Antibody Fv variants against a cupin domain-containing protein

The target is a bacterial cupin domain-containing protein: MKIVRWDAAAHRFSPEKMQKVGLFSSERFFLDLYCLEPGQSQKPHAHDGSDKVYLVVEGRGRFRVAGEEQSLGAGEGVMAGAGDVHGIANDSEERLVVLTLMAPPPQ

The starting Fv, with heavy (HC) and light (LC) chains each numbered sequentially: VH: QVQLVQSGAEVKKPGSSVKVSCKASGYGSTIYDLHWVRQAPGQGLEWMGEIKSKLYGSDYNQRFKGRVTITADESTSTAYMELSSLRSEDTAVYYCARLKNTPDGFFAIWGQGTLVTVSS VL: DIVMTQTPLSLSVTPGQPASISCRSSQSVLVFSGYNYLHWYLQKPGQSPQLLIYEASNRDSGVPDRFSGSGSGTDFTLKISRVEAEDVGVYYCMQNRGLSVTFGQGTKLEIK

Co-folded model of the target and the binder:
Amino acid sequence: MKIVRWDAAAHRFSPEKMQKVGLFSSERFFLDLYCLEPGQSQKPHAHDGSDKVYLVVEGRGRFRVAGEEQSLGAGEGVMAGAGDVHGIANDSEERLVVLTLMAPPPQ
Amino acid sequence: QVQLVQSGAEVKKPGSSVKVSCKASGYGSTIYDLHWVRQAPGQGLEWMGEIKSKLYGSDYNQRFKGRVTITADESTSTAYMELSSLRSEDTAVYYCARLKNTPDGFFAIWGQGTLVTVSS
Amino acid sequence: DIVMTQTPLSLSVTPGQPASISCRSSQSVLVFSGYNYLHWYLQKPGQSPQLLIYEASNRDSGVPDRFSGSGSGTDFTLKISRVEAEDVGVYYCMQNRGLSVTFGQGTKLEIK
Repeated sequence: MKIVRWDAAAHRFSPEKMQKVGLFSSERFFLDLYCLEPGQSQKPHAHDGSDKVYLVVEGRGRFRVAGEEQSLGAGEGVMAGAGDVHGIANDSEERLVVLTLMAPPPQ
Repeated sequence: QVQLVQSGAEVKKPGSSVKVSCKASGYGSTIYDLHWVRQAPGQGLEWMGEIKSKLYGSDYNQRFKGRVTITADESTSTAYMELSSLRSEDTAVYYCARLKNTPDGFFAIWGQGTLVTVSS
Repeated sequence: DIVMTQTPLSLSVTPGQPASISCRSSQSVLVFSGYNYLHWYLQKPGQSPQLLIYEASNRDSGVPDRFSGSGSGTDFTLKISRVEAEDVGVYYCMQNRGLSVTFGQGTKLEIK
């Protein structure tokens, strides 16, 4: 049995860029924590063959999925299906932590 | 009523640059979710790029990569498109546009167009 | 890029007769949430383009009900049930599902 932490002790931040903390991975998916300081972002892009799910753990971020933007906080999430353009940004003054699943993993 | 008002026609020499302005006016107007589309004489519509939002910035048609810069100035409610290294085939009418209605209640609307003529 | 192909490229229609324009995309424009990111524009002579139909089938405000859109995924149709003189111009389909926006080649509608 493999057990991971996804609470505050597992979070990693850098002033230079957003951080990705690997939790689980297989040939079929990976699950990461995305950790963003205020002002950090991942620019909009798409994965033609992969779905991506964002679940907010802490803080609040602005998510862009398929040309629509929404602010999401802890307990909220969104999915970008295969081919959907998506991005994530921390437009708040607090740290943002997001559980991020991608299935299948990008090639 | 929201309006997109563009700067006037320009005549440019090959190798120079042009910067077209697009002023958004009206209650609740925005300079975001704006696109730049050009139309050469007698031709169809060609997408050049967009400014999505303050946070997500601009994206460009790869065919113009390195020649197009799209920016916005919130203080004047004005978006800009700059095209560098002009060639004769860049002669076209340039439009700024919100291509579709947004969930926030901003309507699809096109500017009046700006003719840019590149002559040798 | 998603290539948009319109047929026909030109129509000549007697007033009061129907018109139909096809638009096909090289990839699906259907997003996960169930919407088709396919839109129709009319450019009347000497004017900027204007939105007619958004998300395949929804008429924009003020668009007459003689205009209708249909289709899903890769195959779309714009229909005008009874063409009027004011309908003259070039019709474009457009997709905004991909990273780049792309337009069809345009269909010129003329009155006989």

Every structure and effect described here is a prediction, and none rests on a binding measurement.

Trial 1 makes HC S53L in CDR-H2, where the serine hydrogen-bonds to target Glu69. Predicted binding is far weaker, and the variant cannot be placed reliably on the target. Leucine may be too bulky or too nonpolar for this spot.

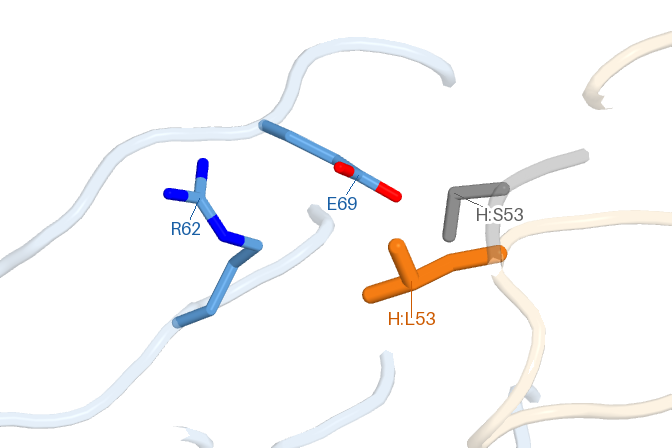
HC S53L beside target Arg62 and Glu69, with the old side chain gray, the new one orange and target residues blue. Dashes in these pictures mark polar contacts in a single prediction; a bond that most other predictions lack is treated as absent in the text.

Trial 2 combines HC Y56F with LC F32S, Y35K and Y37K in CDR-L1. HC Tyr56 lies against target Pro44, Arg64, Glu69 and the Gly87–Ala89 strand, hydrogen-bonding to the target backbone. LC Phe32 touches target Met79 and Gly81, LC Tyr35 has no lasting contact, and LC Tyr37 rests on target Ala66 and hydrogen-bonds to its backbone.

Computed binding goes up, and this variant becomes the parent sequence. HC Phe56 keeps the ring contacts without the hydrogen bonds, and LC Lys37 preserves both interactions with Ala66. LC Ser32 hydrogen-bonds to target Asp84, LC Lys35 forms a salt bridge with target Glu68, and HC Ser53 loses its bond to Glu69. Pairing with the two acids plausibly helps, though no single mutation can be credited.

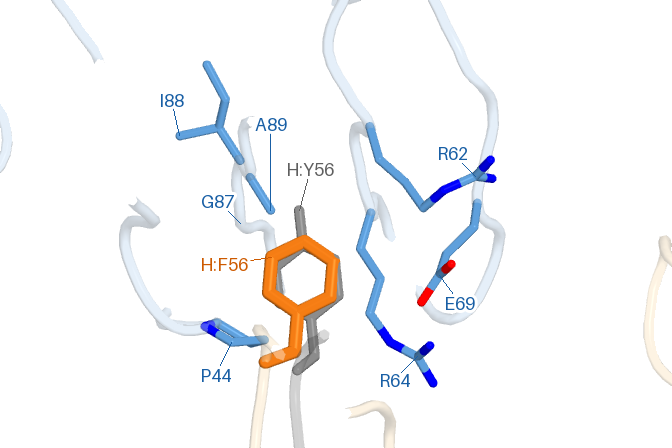
HC Y56F with target Pro44, Arg62, Arg64, Glu69 and Gly87–Ala89.

Trial 3 tests LC R97S in CDR-L3, where the arginine only brushes target Ala82, Gly83 and Val85. The result is a large predicted loss, with no dependable pose. Such light contacts hardly explain it, although the positive charge may suit nearby target Asp84.

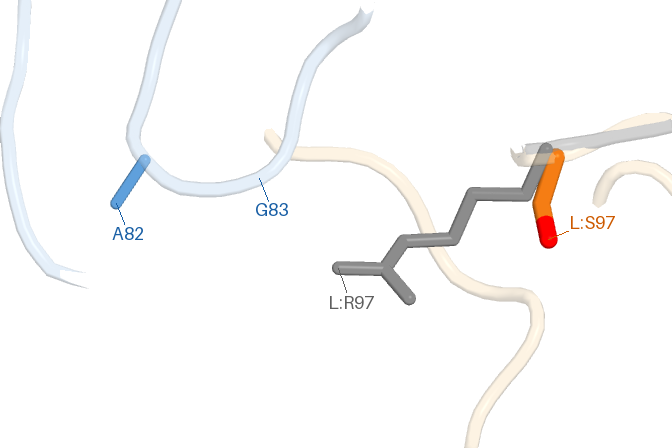
LC R97S near target Ala82 and Gly83.

Trial 4, LC L99D, replaces a leucine that sits against target Pro44 and Val85. The variant ranks better and is the new parent sequence. Asp99 retains only the Val85 contact, while LC Lys37 gains a salt bridge to target Glu68. An acid may be welcome near target Arg64, though the two form no salt bridge.

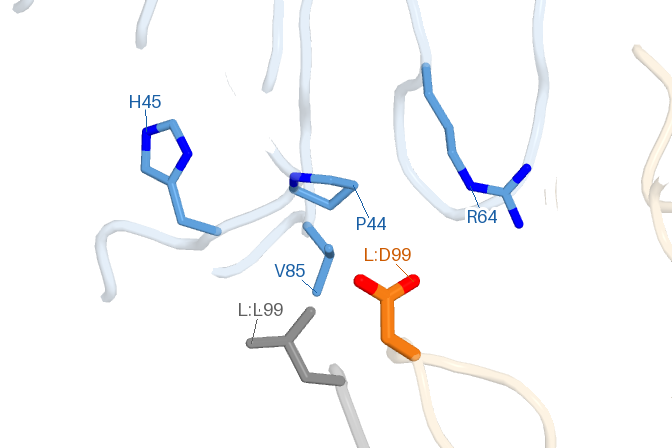
LC L99D with target Pro44, His45, Arg64 and Val85.

Trial 5 makes LC K37Y, exchanging the lysine paired with target Glu68 for the starting tyrosine. Computed binding goes down sharply. Tyr37 touches target Ala66 and hydrogen-bonds to its backbone, which in this sequence context may not make up for the salt bridge.

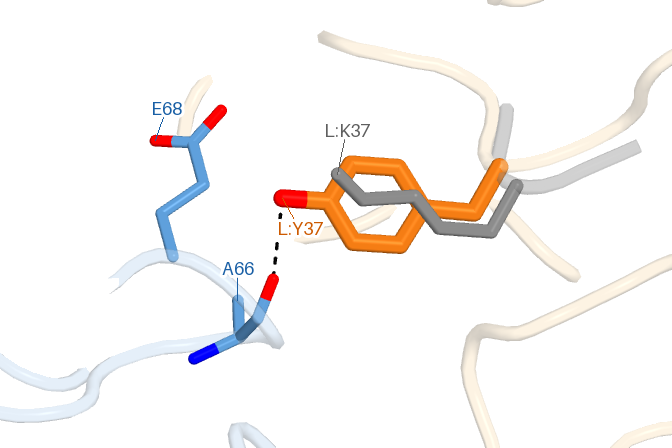
LC K37Y beside target Ala66 and Glu68.

Trial 6 brings together HC K52R, S53L and P103Y with LC K35S. HC Lys52 lies against target Pro44 and Arg64, HC Ser53 grazes target Arg62 and Glu69, and HC Pro103 grazes target Glu68, the salt-bridge partner of LC Lys35. The combination ranks far worse. Leu53 finds target Arg62 and Asp91, and Tyr103 reaches target Gln70, Leu72 and Glu76. However, Arg52 puts positive charge close to target Arg64, and Ser35 gives up the salt bridge. These electrostatic costs may outweigh the added packing, and S53L was already unfavorable alone.

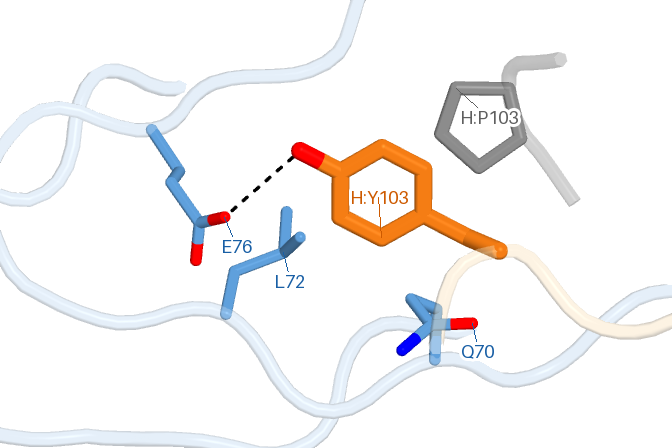
HC P103Y with target Gln70, Leu72 and Glu76, the parent overlaid on the new pose.

Trial 7 pairs HC S53R with LC D99E. The serine lightly contacts target Arg62 and Glu69, and the aspartate rests on target Val85. Predicted binding is much weaker. Glu99 keeps the Val85 contact, while Arg53 forms a salt bridge with Glu69 but sits close to the like-charged Arg62. Bulk and repulsion at HC position 53 are plausible causes, but the mutations are not tested separately.

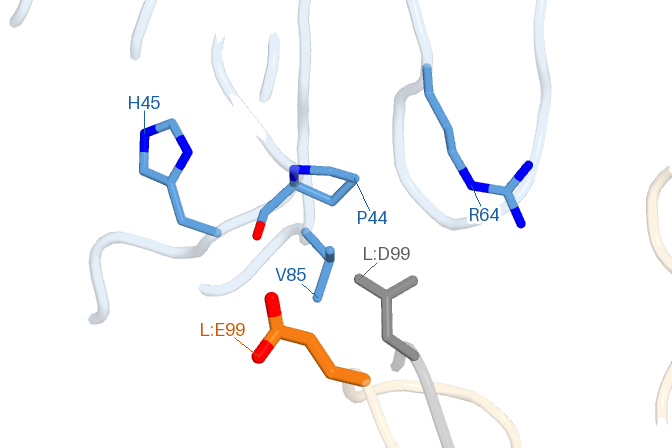
LC D99E with target Pro44, His45, Arg64 and Val85.

Trial 8 makes LC V31N and R97Y, where the valine contacts target Ala66 and the arginine just reaches target Gly83. A large predicted loss follows, and no reliable complex emerges. Removing the arginine is a likely contributor given trial 3, though losing the valine's nonpolar contact could also matter.

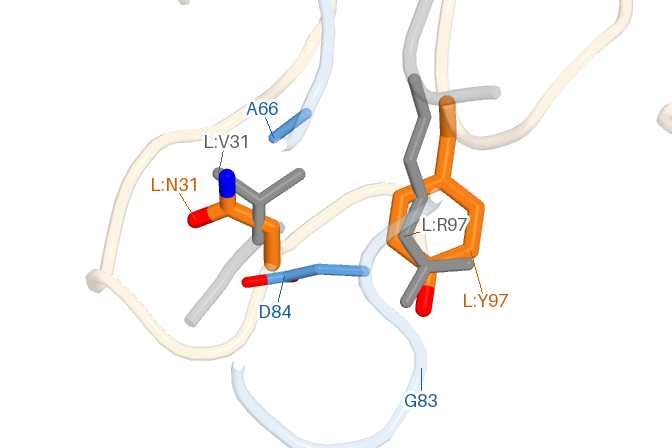
LC R97Y and V31N laid onto the parent's pose, near target Ala66, Gly83 and Asp84.

Trial 9 introduces HC T102R in CDR-H3, at a threonine that skims target Glu68. Computed binding is essentially unchanged, and the parent sequence is kept. Arg102 finds no stable partner, so its charge presumably adds little.

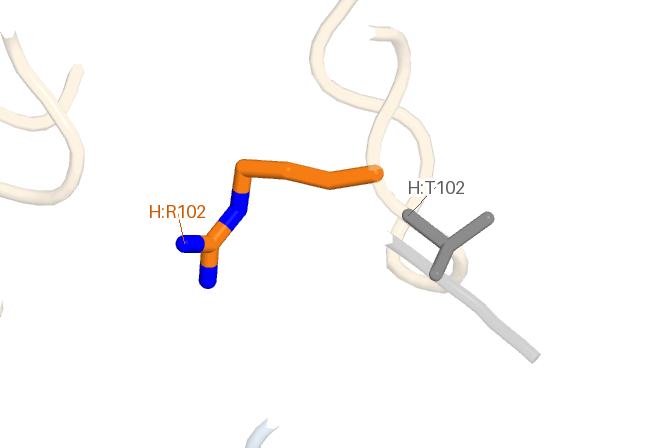
HC T102R with the parent overlaid on the new pose and no target residue close enough to draw.

Trial 10 combines HC K52G and T102S. The lysine lies along target Pro44 and Arg64, while the threonine makes only slight contact with target Glu68. This variant ranks far worse and has no trustworthy pose. Glycine removes the lysine's packing and may loosen CDR-H2, but the serine could share responsibility.

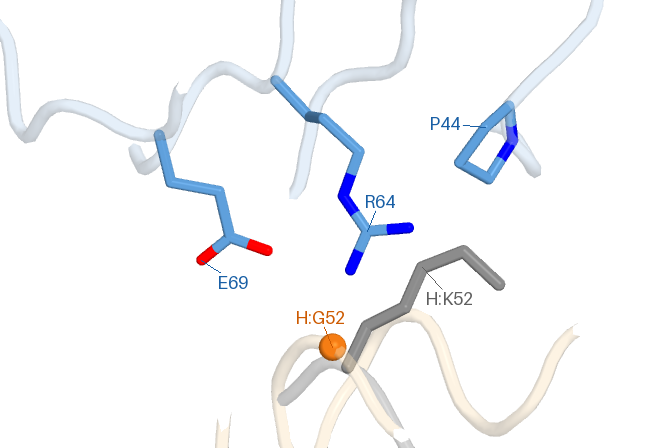
HC K52G with target Pro44, Arg64 and Glu69.

Trial 11 joins HC S58I to LC K37Y. The serine has no consistent target contact, and the lysine pairs with target Glu68. Predicted binding is stronger, and both mutations enter the parent sequence. Tyr37 again engages target Ala66, while Ile58 stays off the target. HC Lys100 gains a salt bridge to target Glu69 and a hydrogen bond to the target Gly67 backbone, though it also approaches target Arg64. Since K37Y alone is a large predicted loss on the same parent, Ile58 appears to make the difference, perhaps indirectly through loop positioning.

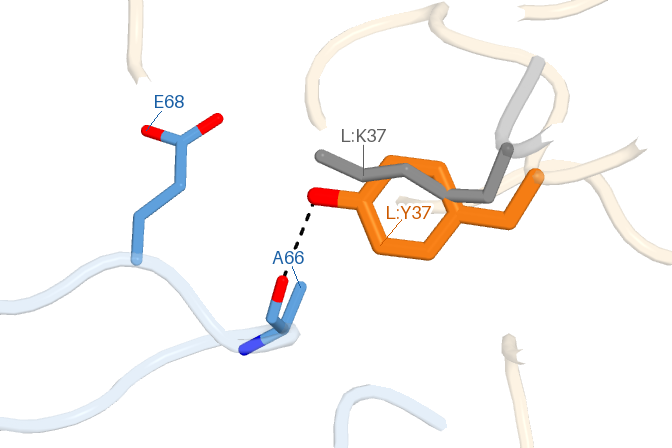
LC K37Y with target Ala66 and Glu68.

Trial 12 tests HC L55V with LC V31I. The leucine touches target Gly39, Ala89 and Asp91, and its backbone hydrogen-bonds to target Ser41 and Lys43. LC Val31 rests on target Ala66. Computed binding goes down. Ile31 keeps its contact, whereas Val55 touches only target Arg62 and Ala89 and lacks the backbone bonds. HC Lys100 also loses its bond to target Gly67. The shorter, beta-branched valine may seat CDR-H2 less well, though neither mutation is isolated.

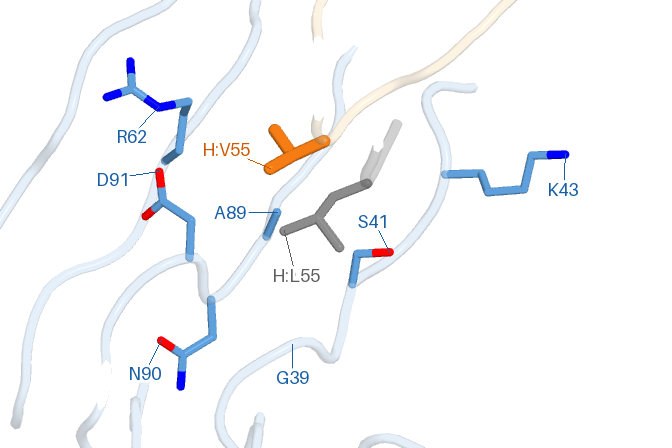
HC L55V among target Gly39, Ser41, Lys43, Arg62 and Ala89–Asp91.

Trial 13, LC R97T, replaces the arginine now lying against target Gly83. The predicted loss is large. Thr97 makes no lasting contact, and new hydrogen bonds elsewhere, to target Glu68 and Glu69, do not compensate. Like serine and tyrosine, threonine lacks the combination of reach and positive charge that this target loop seems to prefer.

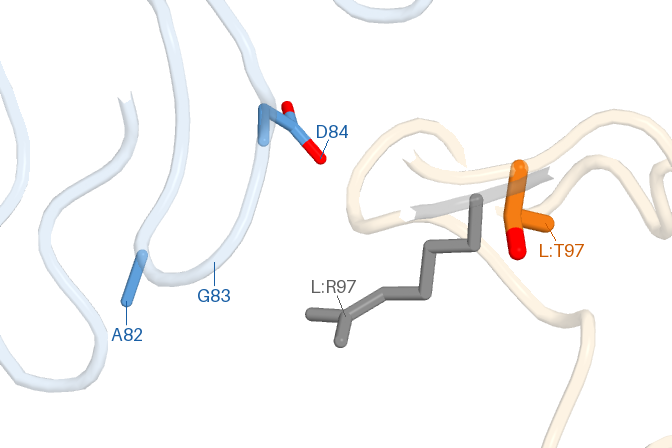
LC R97T near target Ala82, Gly83 and Asp84.

Trial 14 makes HC T102N at the threonine grazing target Glu68. It ranks far worse. Asn102 only brushes target Glu69, but HC Asp33 loses its salt bridge to target Arg64, HC Asp104 gains one to target Arg62, and LC Glu55 comes close to the like-charged target Glu68. Because arginine is tolerated here, this rearrangement is a likelier cause than the loss of threonine's own contact.

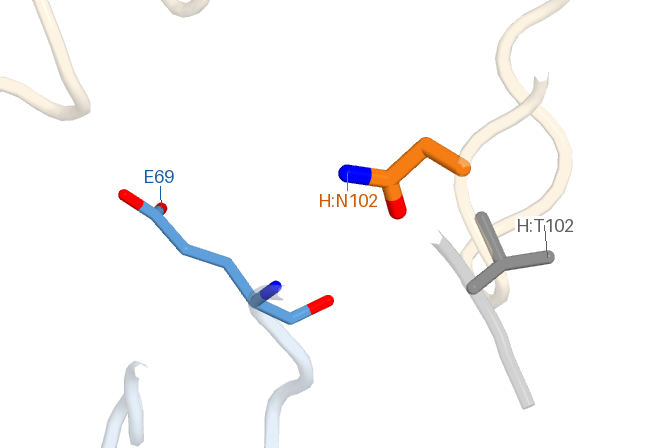
HC T102N near target Glu69, with the parent overlaid on the new pose.

Trial 15 introduces HC G57W at a glycine in faint contact with target Lys43. Predicted binding is far weaker. The pose shifts as Trp57 settles on target Ser41, Pro44, Arg64 and Gly87–Ala89. HC Phe56 loses its contacts with target Pro44 and Arg62, and HC Leu55 loses its backbone bond to Ser41. The tryptophan seems to compete for a surface that its neighbor already fills.

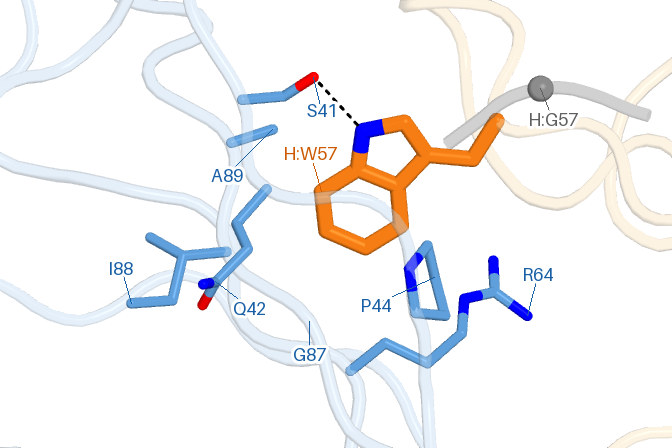
HC G57W with target Ser41, Gln42, Pro44, Arg64 and Gly87–Ala89.

The best design is that of trial 11, which ranks far better than the start and has a confidently predicted interface. It carries HC Y56F and S58I with LC F32S, Y35K and L99D, and LC position 37 is tyrosine again.

Its sequence: VH: QVQLVQSGAEVKKPGSSVKVSCKASGYGSTIYDLHWVRQAPGQGLEWMGEIKSKLFGIDYNQRFKGRVTITADESTSTAYMELSSLRSEDTAVYYCARLKNTPDGFFAIWGQGTLVTVSS VL: DIVMTQTPLSLSVTPGQPASISCRSSQSVLVSSGKNYLHWYLQKPGQSPQLLIYEASNRDSGVPDRFSGSGSGTDFTLKISRVEAEDVGVYYCMQNRGDSVTFGQGTKLEIK

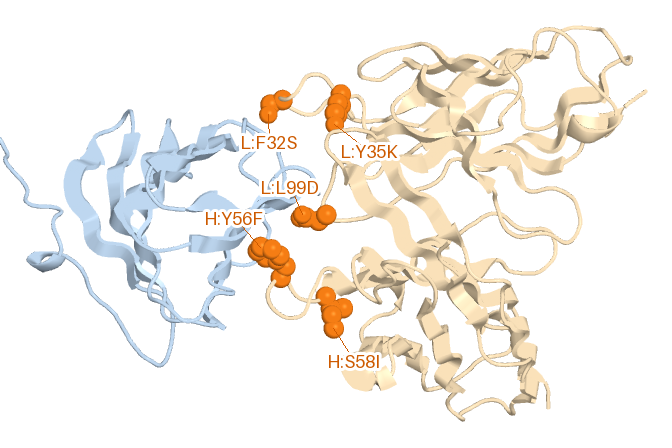
The final complex, with the target pale blue, the binder pale orange and side chains that differ from the start as orange spheres.

The predictions favor an interface centered on CDR-H2, with an aromatic ring at HC 56 against target Pro44, Arg64 and Gly87–Ala89, supported by HC Leu55 and the long side chain of HC Lys52. Complementary charges surround it: HC Asp33 and Glu50 pair with target Arg64, HC Lys100 with target Glu69, and LC Lys35 with target Glu68. LC Ser32 supplies hydrogen bonds to target Asp84, and LC Val31 and Tyr37 cover target Ala66, although the tyrosine outranks lysine only alongside HC Ile58. Aspartate is preferred to leucine at LC 99, and LC Arg97 is worth keeping despite its sparse contacts.

The predictions disfavor bulky residues at HC 53 and 57 and asparagine at HC 102. Less certainly, since they come from combined mutations, they also argue against shortening HC 52 or 55 and against placing new arginines beside target Arg62 or Arg64.